Scientist: The target is a TIGR02301 family protein from Sphingomonadales.

Its sequence is: MTKARIIATAMLALAAAAPGAPASAQLFLYDPQIPSGPMTPDDPLVGIPLPGATPAEAQAGMIWNLRSGLNVAALQCQFSPYLRAVDNYNAVLGQHSGELNRAYQTLEGYFRRTAGAQGPRRFDDYSTRTYNGFSTLNAQLGFCQAAARIAKDALTRRQGEFHTLATERLRELRGSLTPFYDSYAFMRMPVRLAPIQLDPPDCSRLRGRERRECQRGG

The starting minibinder is: PSRRSDGRPITPDDPSDIFLDFLPIRYHHPDKGAFLAKAKALLAANGIDDPEAIAILEEDFAPEEPGQIIPPEELVETLHDVMDVLDGR

A model of the two together, with the target as the first chain:
Amino acid sequence: MTKARIIATAMLALAAAAPGAPASAQLFLYDPQIPSGPMTPDDPLVGIPLPGATPAEAQAGMIWNLRSGLNVAALQCQFSPYLRAVDNYNAVLGQHSGELNRAYQTLEGYFRRTAGAQGPRRFDDYSTRTYNGFSTLNAQLGFCQAAARIAKDALTRRQGEFHTLATERLRELRGSLTPFYDSYAFMRMPVRLAPIQLDPPDCSRLRGRERRECQRGG
Amino acid sequence: PSRRSDGRPITPDDPSDIFLDFLPIRYHHPDKGAFLAKAKALLAANGIDDPEAIAILEEDFAPEEPGQIIPPEELVETLHDVMDVLDGR
Repeated sequence: MTKARIIATAMLALAAAAPGAPASAQLFLYDPQIPSGPMTPDDPLVGIPLPGATPAEAQAGMIWNLRSGLNVAALQCQFSPYLRAVDNYNAVLGQHSGELNRAYQTLEGYFRRTAGAQGPRRFDDYSTRTYNGFSTLNAQLGFCQAAARIAKDALTRRQGEFHTLATERLRELRGSLTPFYDSYAFMRMPVRLAPIQLDPPDCSRLRGRERRECQRGG
Repeated sequence: PSRRSDGRPITPDDPSDIFLDFLPIRYHHPDKGAFLAKAKALLAANGIDDPEAIAILEEDFAPEEPGQIIPPEELVETLHDVMDVLDGR
């Protein structure tokens, strides 16, 4: 009764909303046109600008931005264990800790050099805005997929080579943030609260995934 | 050769690799029939002939009408059931 009413309610809501969906062009939200390829540190897609940055400071900015995007993915892409979002991110932090820490220290030095006594506050603002630039209200399937692949690629890189990954793949990670219909799939992933059941449920009228969930009790 | 941070090789039978490969198929082939054919080809290319995994794909993605589109939320939910079978859960 409860699942049947939920299904009927969802069908009525879908009927009320579904007729306005535009044609097939919107069904290709994660398409091969996502920008990819090497990125220079002065590309606007890297992130928040670092005016007057040395080449080393600009590279540290790229490293920091890639790491920040992978961090956001580890928080937002946990709806699927098969993305390995948390495990791979933690492994990336361990494997590349020296280079990531040096990038942090380099950026800290940039803000001290350019903002003096305000340096720590400016770095905190930069870090928060960088994180928020990847952190959408809606995790997207395309972002989670791109981040998962990039995190796995990071684990194939030797220590000292994380910056090459940032050069090669930060553009792809930024491009995957484009809003698409798939963002609704992530927001609508059900929170499943297992009911207390004293008798086996009657699953015989359900089909597909709903039947399989019913047979598992949940 | 690619390796994890702990030195272990990345293997072709890691379930996360297969899951990540299903997602682009949906973006390029959003209708159930085309997706189903490509998804079964993906399993075969990885040497996977698990009848339960194939049955889940067929049950959920056999089209009832030509050109029937896979809703993204149903894709993820069905793929989790497939991956649970392949991962032994």

All the structures and binding outcomes we discuss are computed, not measured.

What happens with D to K at position 17, in the binder's first helix?

Colleague: Predicted binding is weaker. D17 forms a salt bridge with the target's K152, and the mutant has no reliably modelled placement. Lysine would set one positive charge against another, so repulsion is a likely cause. The starting design remains the incumbent, our best so far.

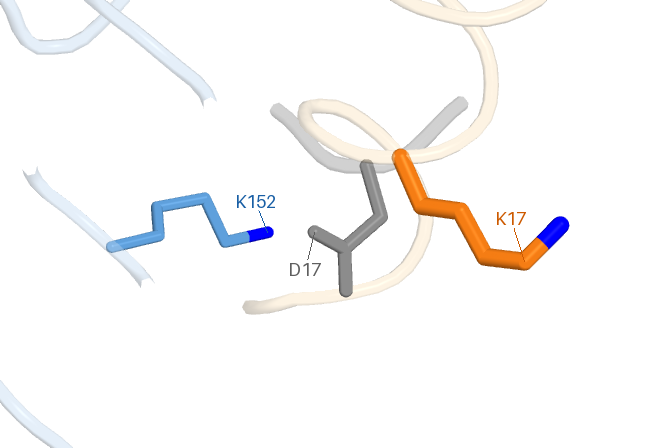
D to K at binder position 17 beside target K152, with the old side chain gray, the new one orange and target residues blue. Throughout, dashed lines are the polar contacts of just the one model drawn; the text follows the consensus of the predictions, so the two can differ.

Scientist: And S to A at position 2, in the opening loop?

Colleague: It scores level with the incumbent and is not kept. S2 rests against target T156, whereas alanine meets neighboring L155. The binder shifts, and its D84 loses a backbone hydrogen bond to target Y82, at no apparent net cost.

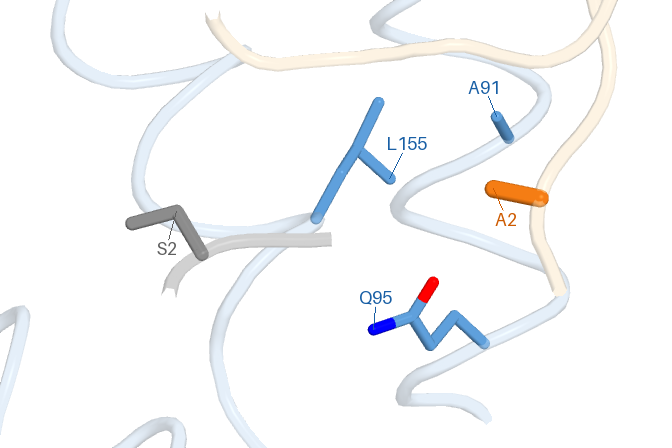
S to A at position 2 near target A91, Q95 and L155, with the old binder overlaid on the new placement.

Scientist: What about Y to F at position 27, in helix 1?

Colleague: That mutant ranks worse. Y27 lies against target L141, and removing its hydroxyl leaves the binding arrangement uncertain. Phenylalanine keeps the ring, so that contact alone doesn't explain the drop.

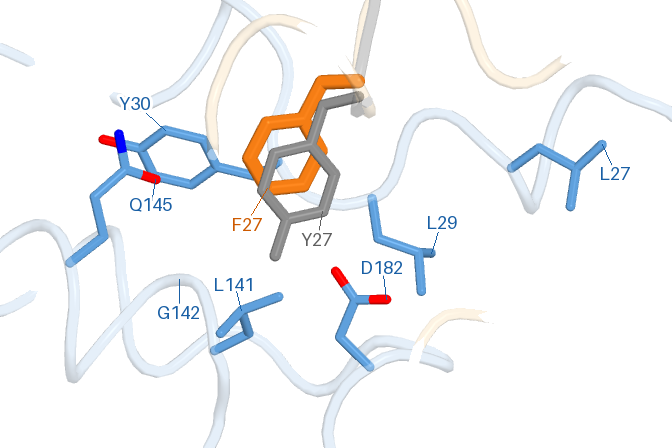
Y to F at position 27, overlaid on the earlier placement, near target Y30, L141, G142 and Q145.

Scientist: How does D to Y at position 21, in the same helix, fare?

Colleague: It is expected to reduce affinity. D21 pairs with the positive charge of target R149, a salt bridge that bulky, neutral tyrosine cannot make. That loss is a plausible cause, though the mutant's own contacts can't be assigned with confidence.

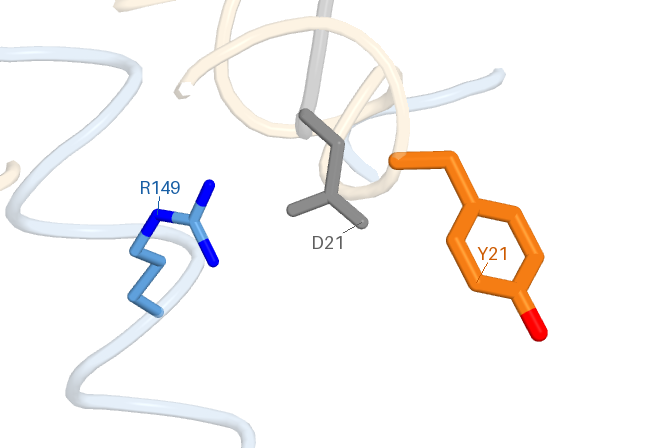
D to Y at position 21, overlaid on the earlier placement, beside target R149.

Scientist: Suppose we combine F to M at position 19, in helix 1, with E to H at position 59, in helix 3.

Colleague: Together they score below the incumbent. F19 nestles against target S80, Y82 and L83, while E59 touches target G208 and forms salt bridges with R211 and R212. The mutant gives up both an aromatic ring and a negative charge, and has no dependable placement. Either edit, or both, could be responsible.

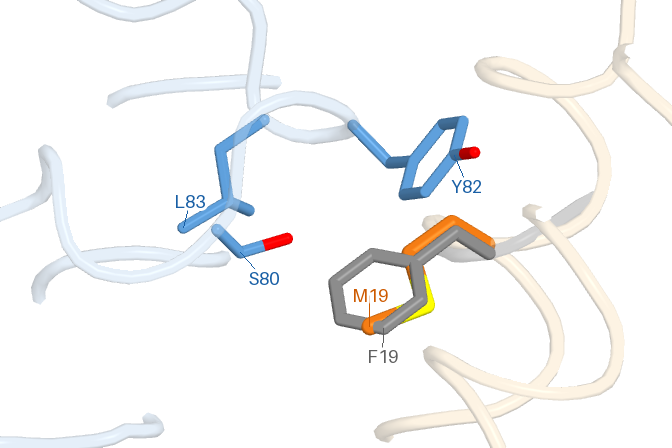
F to M at position 19, overlaid on the earlier placement, near target S80, Y82 and L83.

Scientist: What does M to W at position 83, in helix 4, do?

Colleague: It is predicted to be harmful. M83 leans on target Y82 and also makes a backbone hydrogen bond to it. Where tryptophan would sit is unclear, but its large, rigid ring may not fit a space that suits flexible methionine.

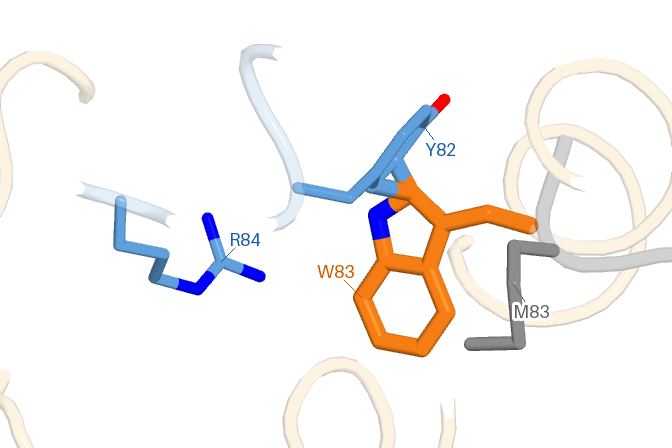
M to W at position 83, with target Y82 and R84.

Scientist: And R to Y at position 26, in helix 1?

Colleague: Predicted binding is far stronger, and this mutant becomes the incumbent. R26 has no persistent contact with the target, whereas tyrosine settles against target L141. The binder repositions, and its S16 stops pressing against target Y82. An aromatic ring probably covers the hydrophobic leucine better than arginine can, and removing a positive charge may also help near such a basic surface.

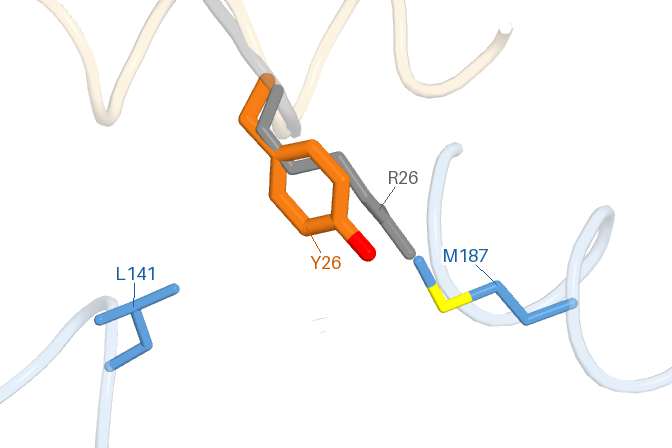
R to Y at position 26 near target L141 and M187, with the old binder overlaid on the new placement.

Scientist: With Y26 in place, what comes of L to I at position 20 plus Y to L at position 27, both in helix 1?

Colleague: The pair ranks better, and both edits carry forward. L20 contacts target Q145, A148 and R149, and isoleucine keeps A148 and R149. In the incumbent, Y27 meets target L141, G142 and F180 and hydrogen-bonds to the G142 backbone. Leucine only grazes target Y30, P32, L141, G142 and Q145.

These lighter contacts don't explain the gain, although the binder moves and may fit better overall. Neither edit can take the credit alone. Despite the earlier phenylalanine result, position 27 can do without a hydroxyl in this setting.

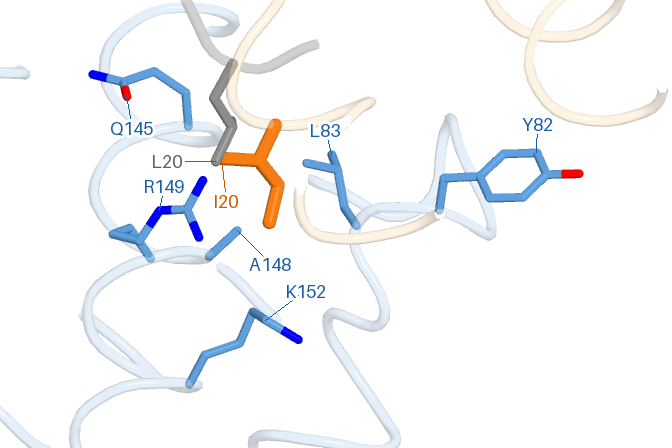
L to I at position 20, with target Q145, A148, R149 and K152.

Scientist: How about H to V at position 28, further along that helix?

Colleague: Predicted binding is essentially unchanged, so H28 stays. Both side chains touch target D31. Elsewhere, binder P72 reaches target A185, while binder D17 loses a salt bridge and a backbone hydrogen bond to target R149. Those changes may offset each other.

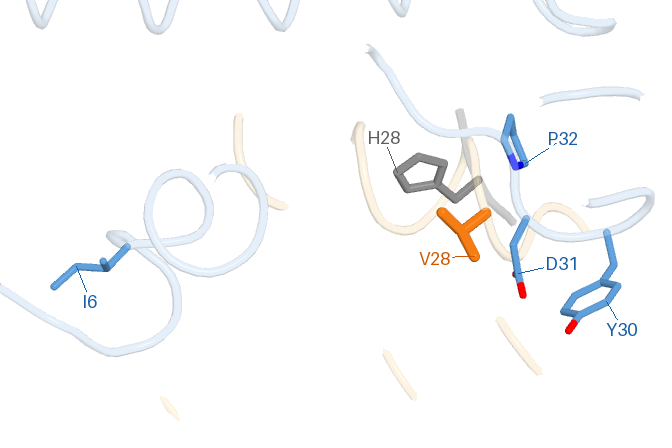
H to V at position 28, with target Y30, D31 and P32.

Scientist: What follows from P to L at position 15, early in helix 1?

Colleague: It is expected to enhance affinity, and L15 joins the incumbent. Proline and leucine both contact target Y82, but the binder resettles, adding a salt bridge from its D13 to target K152 and a contact from its P72 to target F186. Leucine may fit the tyrosine ring better, or replacing rigid proline may let the helix adjust.

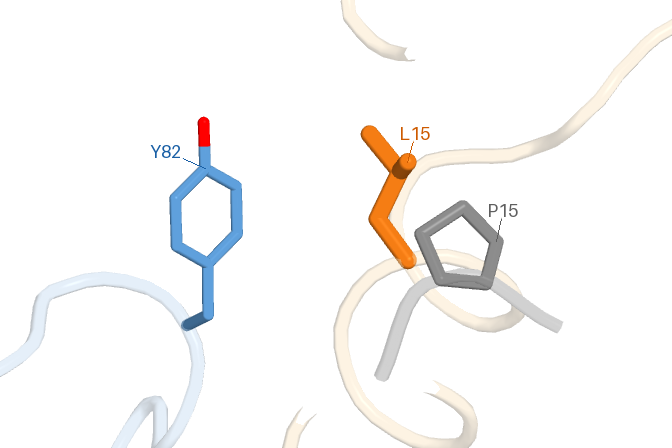
P to L at position 15, beside target Y82.

Scientist: And E to L at position 77, in helix 4?

Colleague: It ranks about the same and is set aside. E77 lies along target R209 and forms a salt bridge with it. Leucine keeps the contact without the charge, while binder E74 takes up a salt bridge to that arginine, which may compensate.

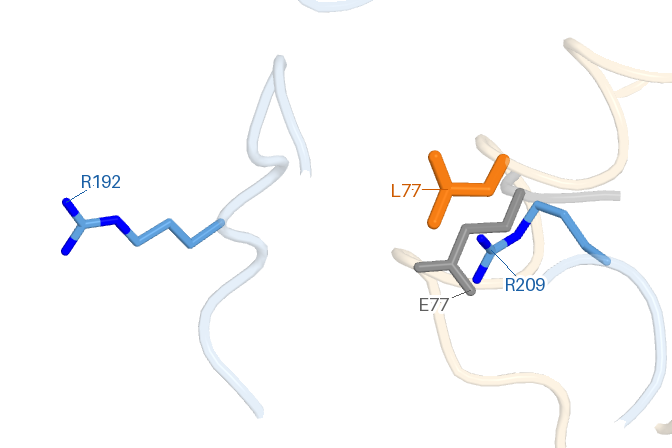
E to L at position 77, with target R192 and R209.

Scientist: Back in helix 1, what about F to Y at position 19?

Colleague: The edit is predicted to be harmless but brings no gain, so F19 stays. Either ring sits against target S80, Y82 and L83, suggesting there is room for a hydroxyl. Binder D13 gains a salt bridge to target R84, and binder L27 and P30 reach target D182 and Y181, respectively, while binder H80 loses touch with target Y82.

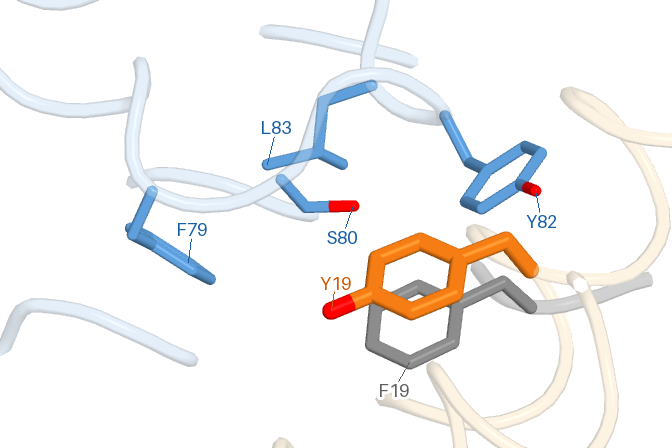
F to Y at position 19, with target F79, S80, Y82 and L83.

Scientist: Take D to N at position 17, in helix 1, together with D to E at position 81, in helix 4.

Colleague: That mutant scores on a par with the incumbent, and neither edit is kept. Asparagine gives up the salt bridge to target K152 and only brushes it, but the binder shifts so that its S16 hydrogen-bonds to that lysine and its I20 touches it. The longer E81 retains D81's salt bridge to target R212 and adds one to R216, and binder P72 meets target D182.

A neutral residue at position 17 seems easier to accommodate than a positive one, though the partner edit could be masking a cost.

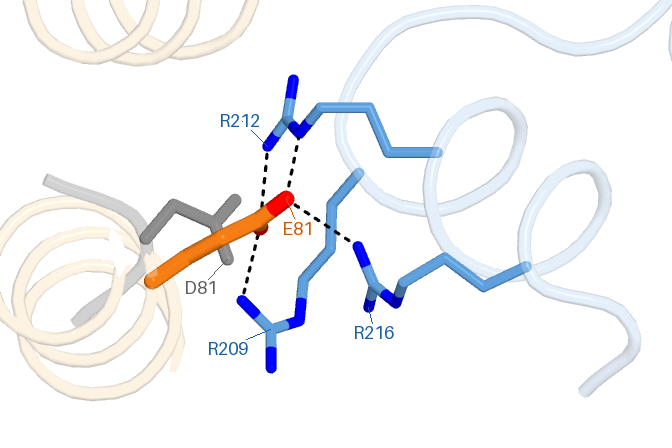
D to E at position 81, with target R209, R212 and R216.

Scientist: What does P to M at position 30, in the loop after helix 1, do?

Colleague: Expected affinity hardly moves, so P30 remains. Proline has no lasting target contact, whereas methionine reaches target Y30, and binder D13 gains a salt bridge to target R84. Extra contacts do not necessarily improve a design.

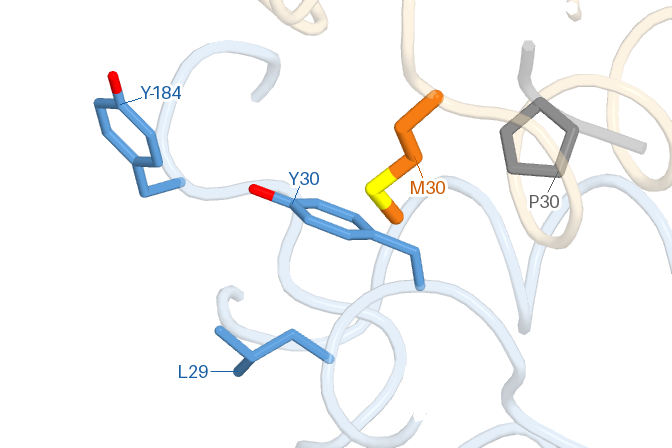
P to M at position 30, with target L29, Y30 and Y184.

Scientist: How does H to N at position 80, in helix 4, compare?

Colleague: It ranks alongside the incumbent, which stands. Both residues touch and hydrogen-bond to target S80. Asparagine drops histidine's contact with target Y82 but bonds to the backbone of target F79. As the binder adjusts, its D87 meets and hydrogen-bonds to that tyrosine. Preserving the bond to target S80 may be what matters.

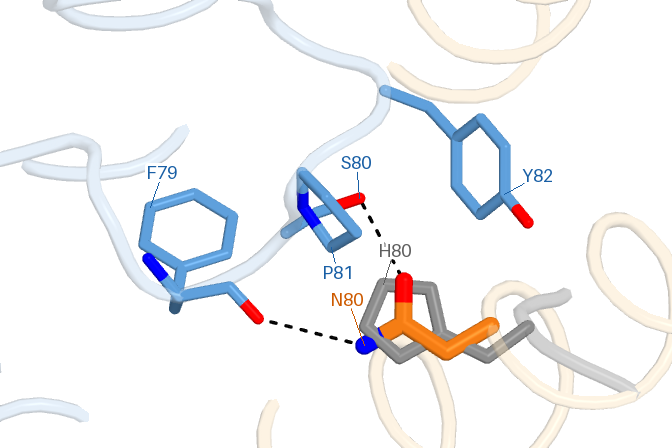
H to N at position 80, with target F79, S80, P81 and Y82.

Scientist: And E to Q at position 77 with H to Q at position 80, in that same helix?

Colleague: Predicted binding is about equal, and neither edit carries forward. Q77 loses the salt bridge to target R209 and finds no regular partner. Q80 lets go of target Y82 but keeps the contact and hydrogen bond with target S80, while binder D87 bonds to the tyrosine. This again suggests that several polar side chains can serve at position 80.

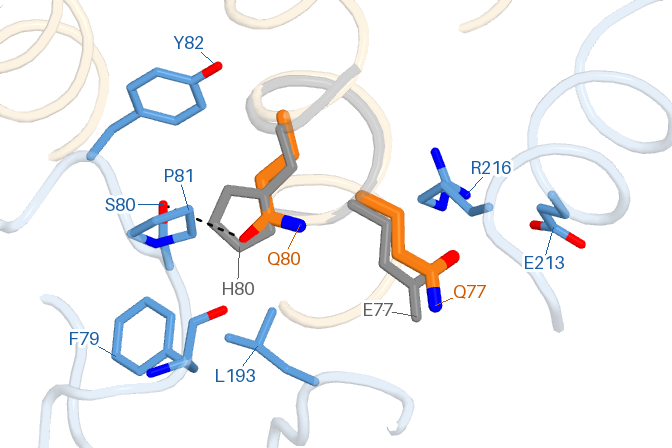
E to Q at position 77 and H to Q at position 80, with target F79, S80, Y82 and R216.

Scientist: What about H to Q at position 28, in helix 1?

Colleague: It scores much like the incumbent and is not adopted. H28 hydrogen-bonds to target D31 and rests against both it and P32. Glutamine merely skims target Y30, and binder L27 loses contact with target L141. As with valine, the result suggests that histidine's interactions contribute little.

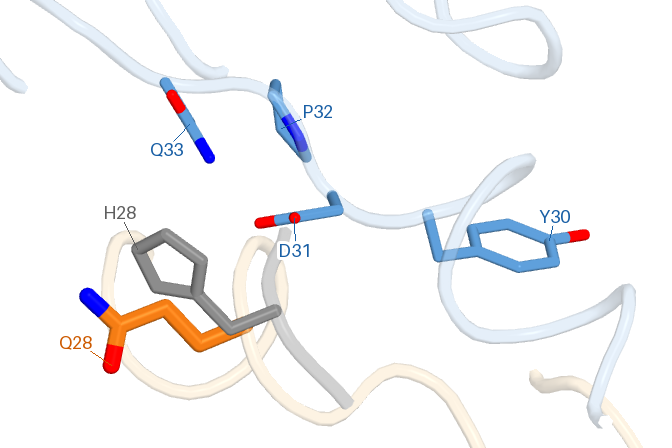
H to Q at position 28, with target Y30, D31, P32 and Q33.

Scientist: Which design is best overall?

Colleague: The one with P to L at position 15, L to I at position 20, R to Y at position 26 and Y to L at position 27. It ranks far better than the start, and its interface is confidently predicted.

Its sequence is: PSRRSDGRPITPDDLSDIFIDFLPIYLHHPDKGAFLAKAKALLAANGIDDPEAIAILEEDFAPEEPGQIIPPEELVETLHDVMDVLDGR

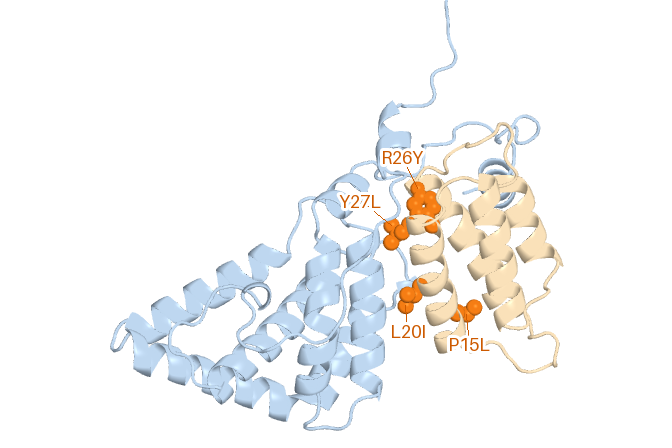
The whole final complex, with the target pale blue, the binder pale orange and side chains that differ from the start as orange spheres.

Scientist: So what does this target want from a binder?

Colleague: The predictions favor a hydrophobic face on helix 1. Y26 against target L141 has the strongest support, followed by L15 against target Y82. I20 and L27 are favored as a pair, and either F or Y at position 19 suits target S80, Y82 and L83.

Around that face, the favored design sets acids against the target's positive charges: binder D13 and D17 with target K152, binder D21 with target R149, and binder E59, D60 and D81 with target R212. In helix 4, the predictions favor methionine over tryptophan at position 83, and accept H, N or Q at position 80 as a hydrogen-bonding partner for target S80. Positions 2, 28, 30 and 77 appear tolerant.

They argue against a positive charge at position 17, replacing the acid at 21 with tyrosine, combining M19 with H59, and, at least in the starting design, phenylalanine at 27.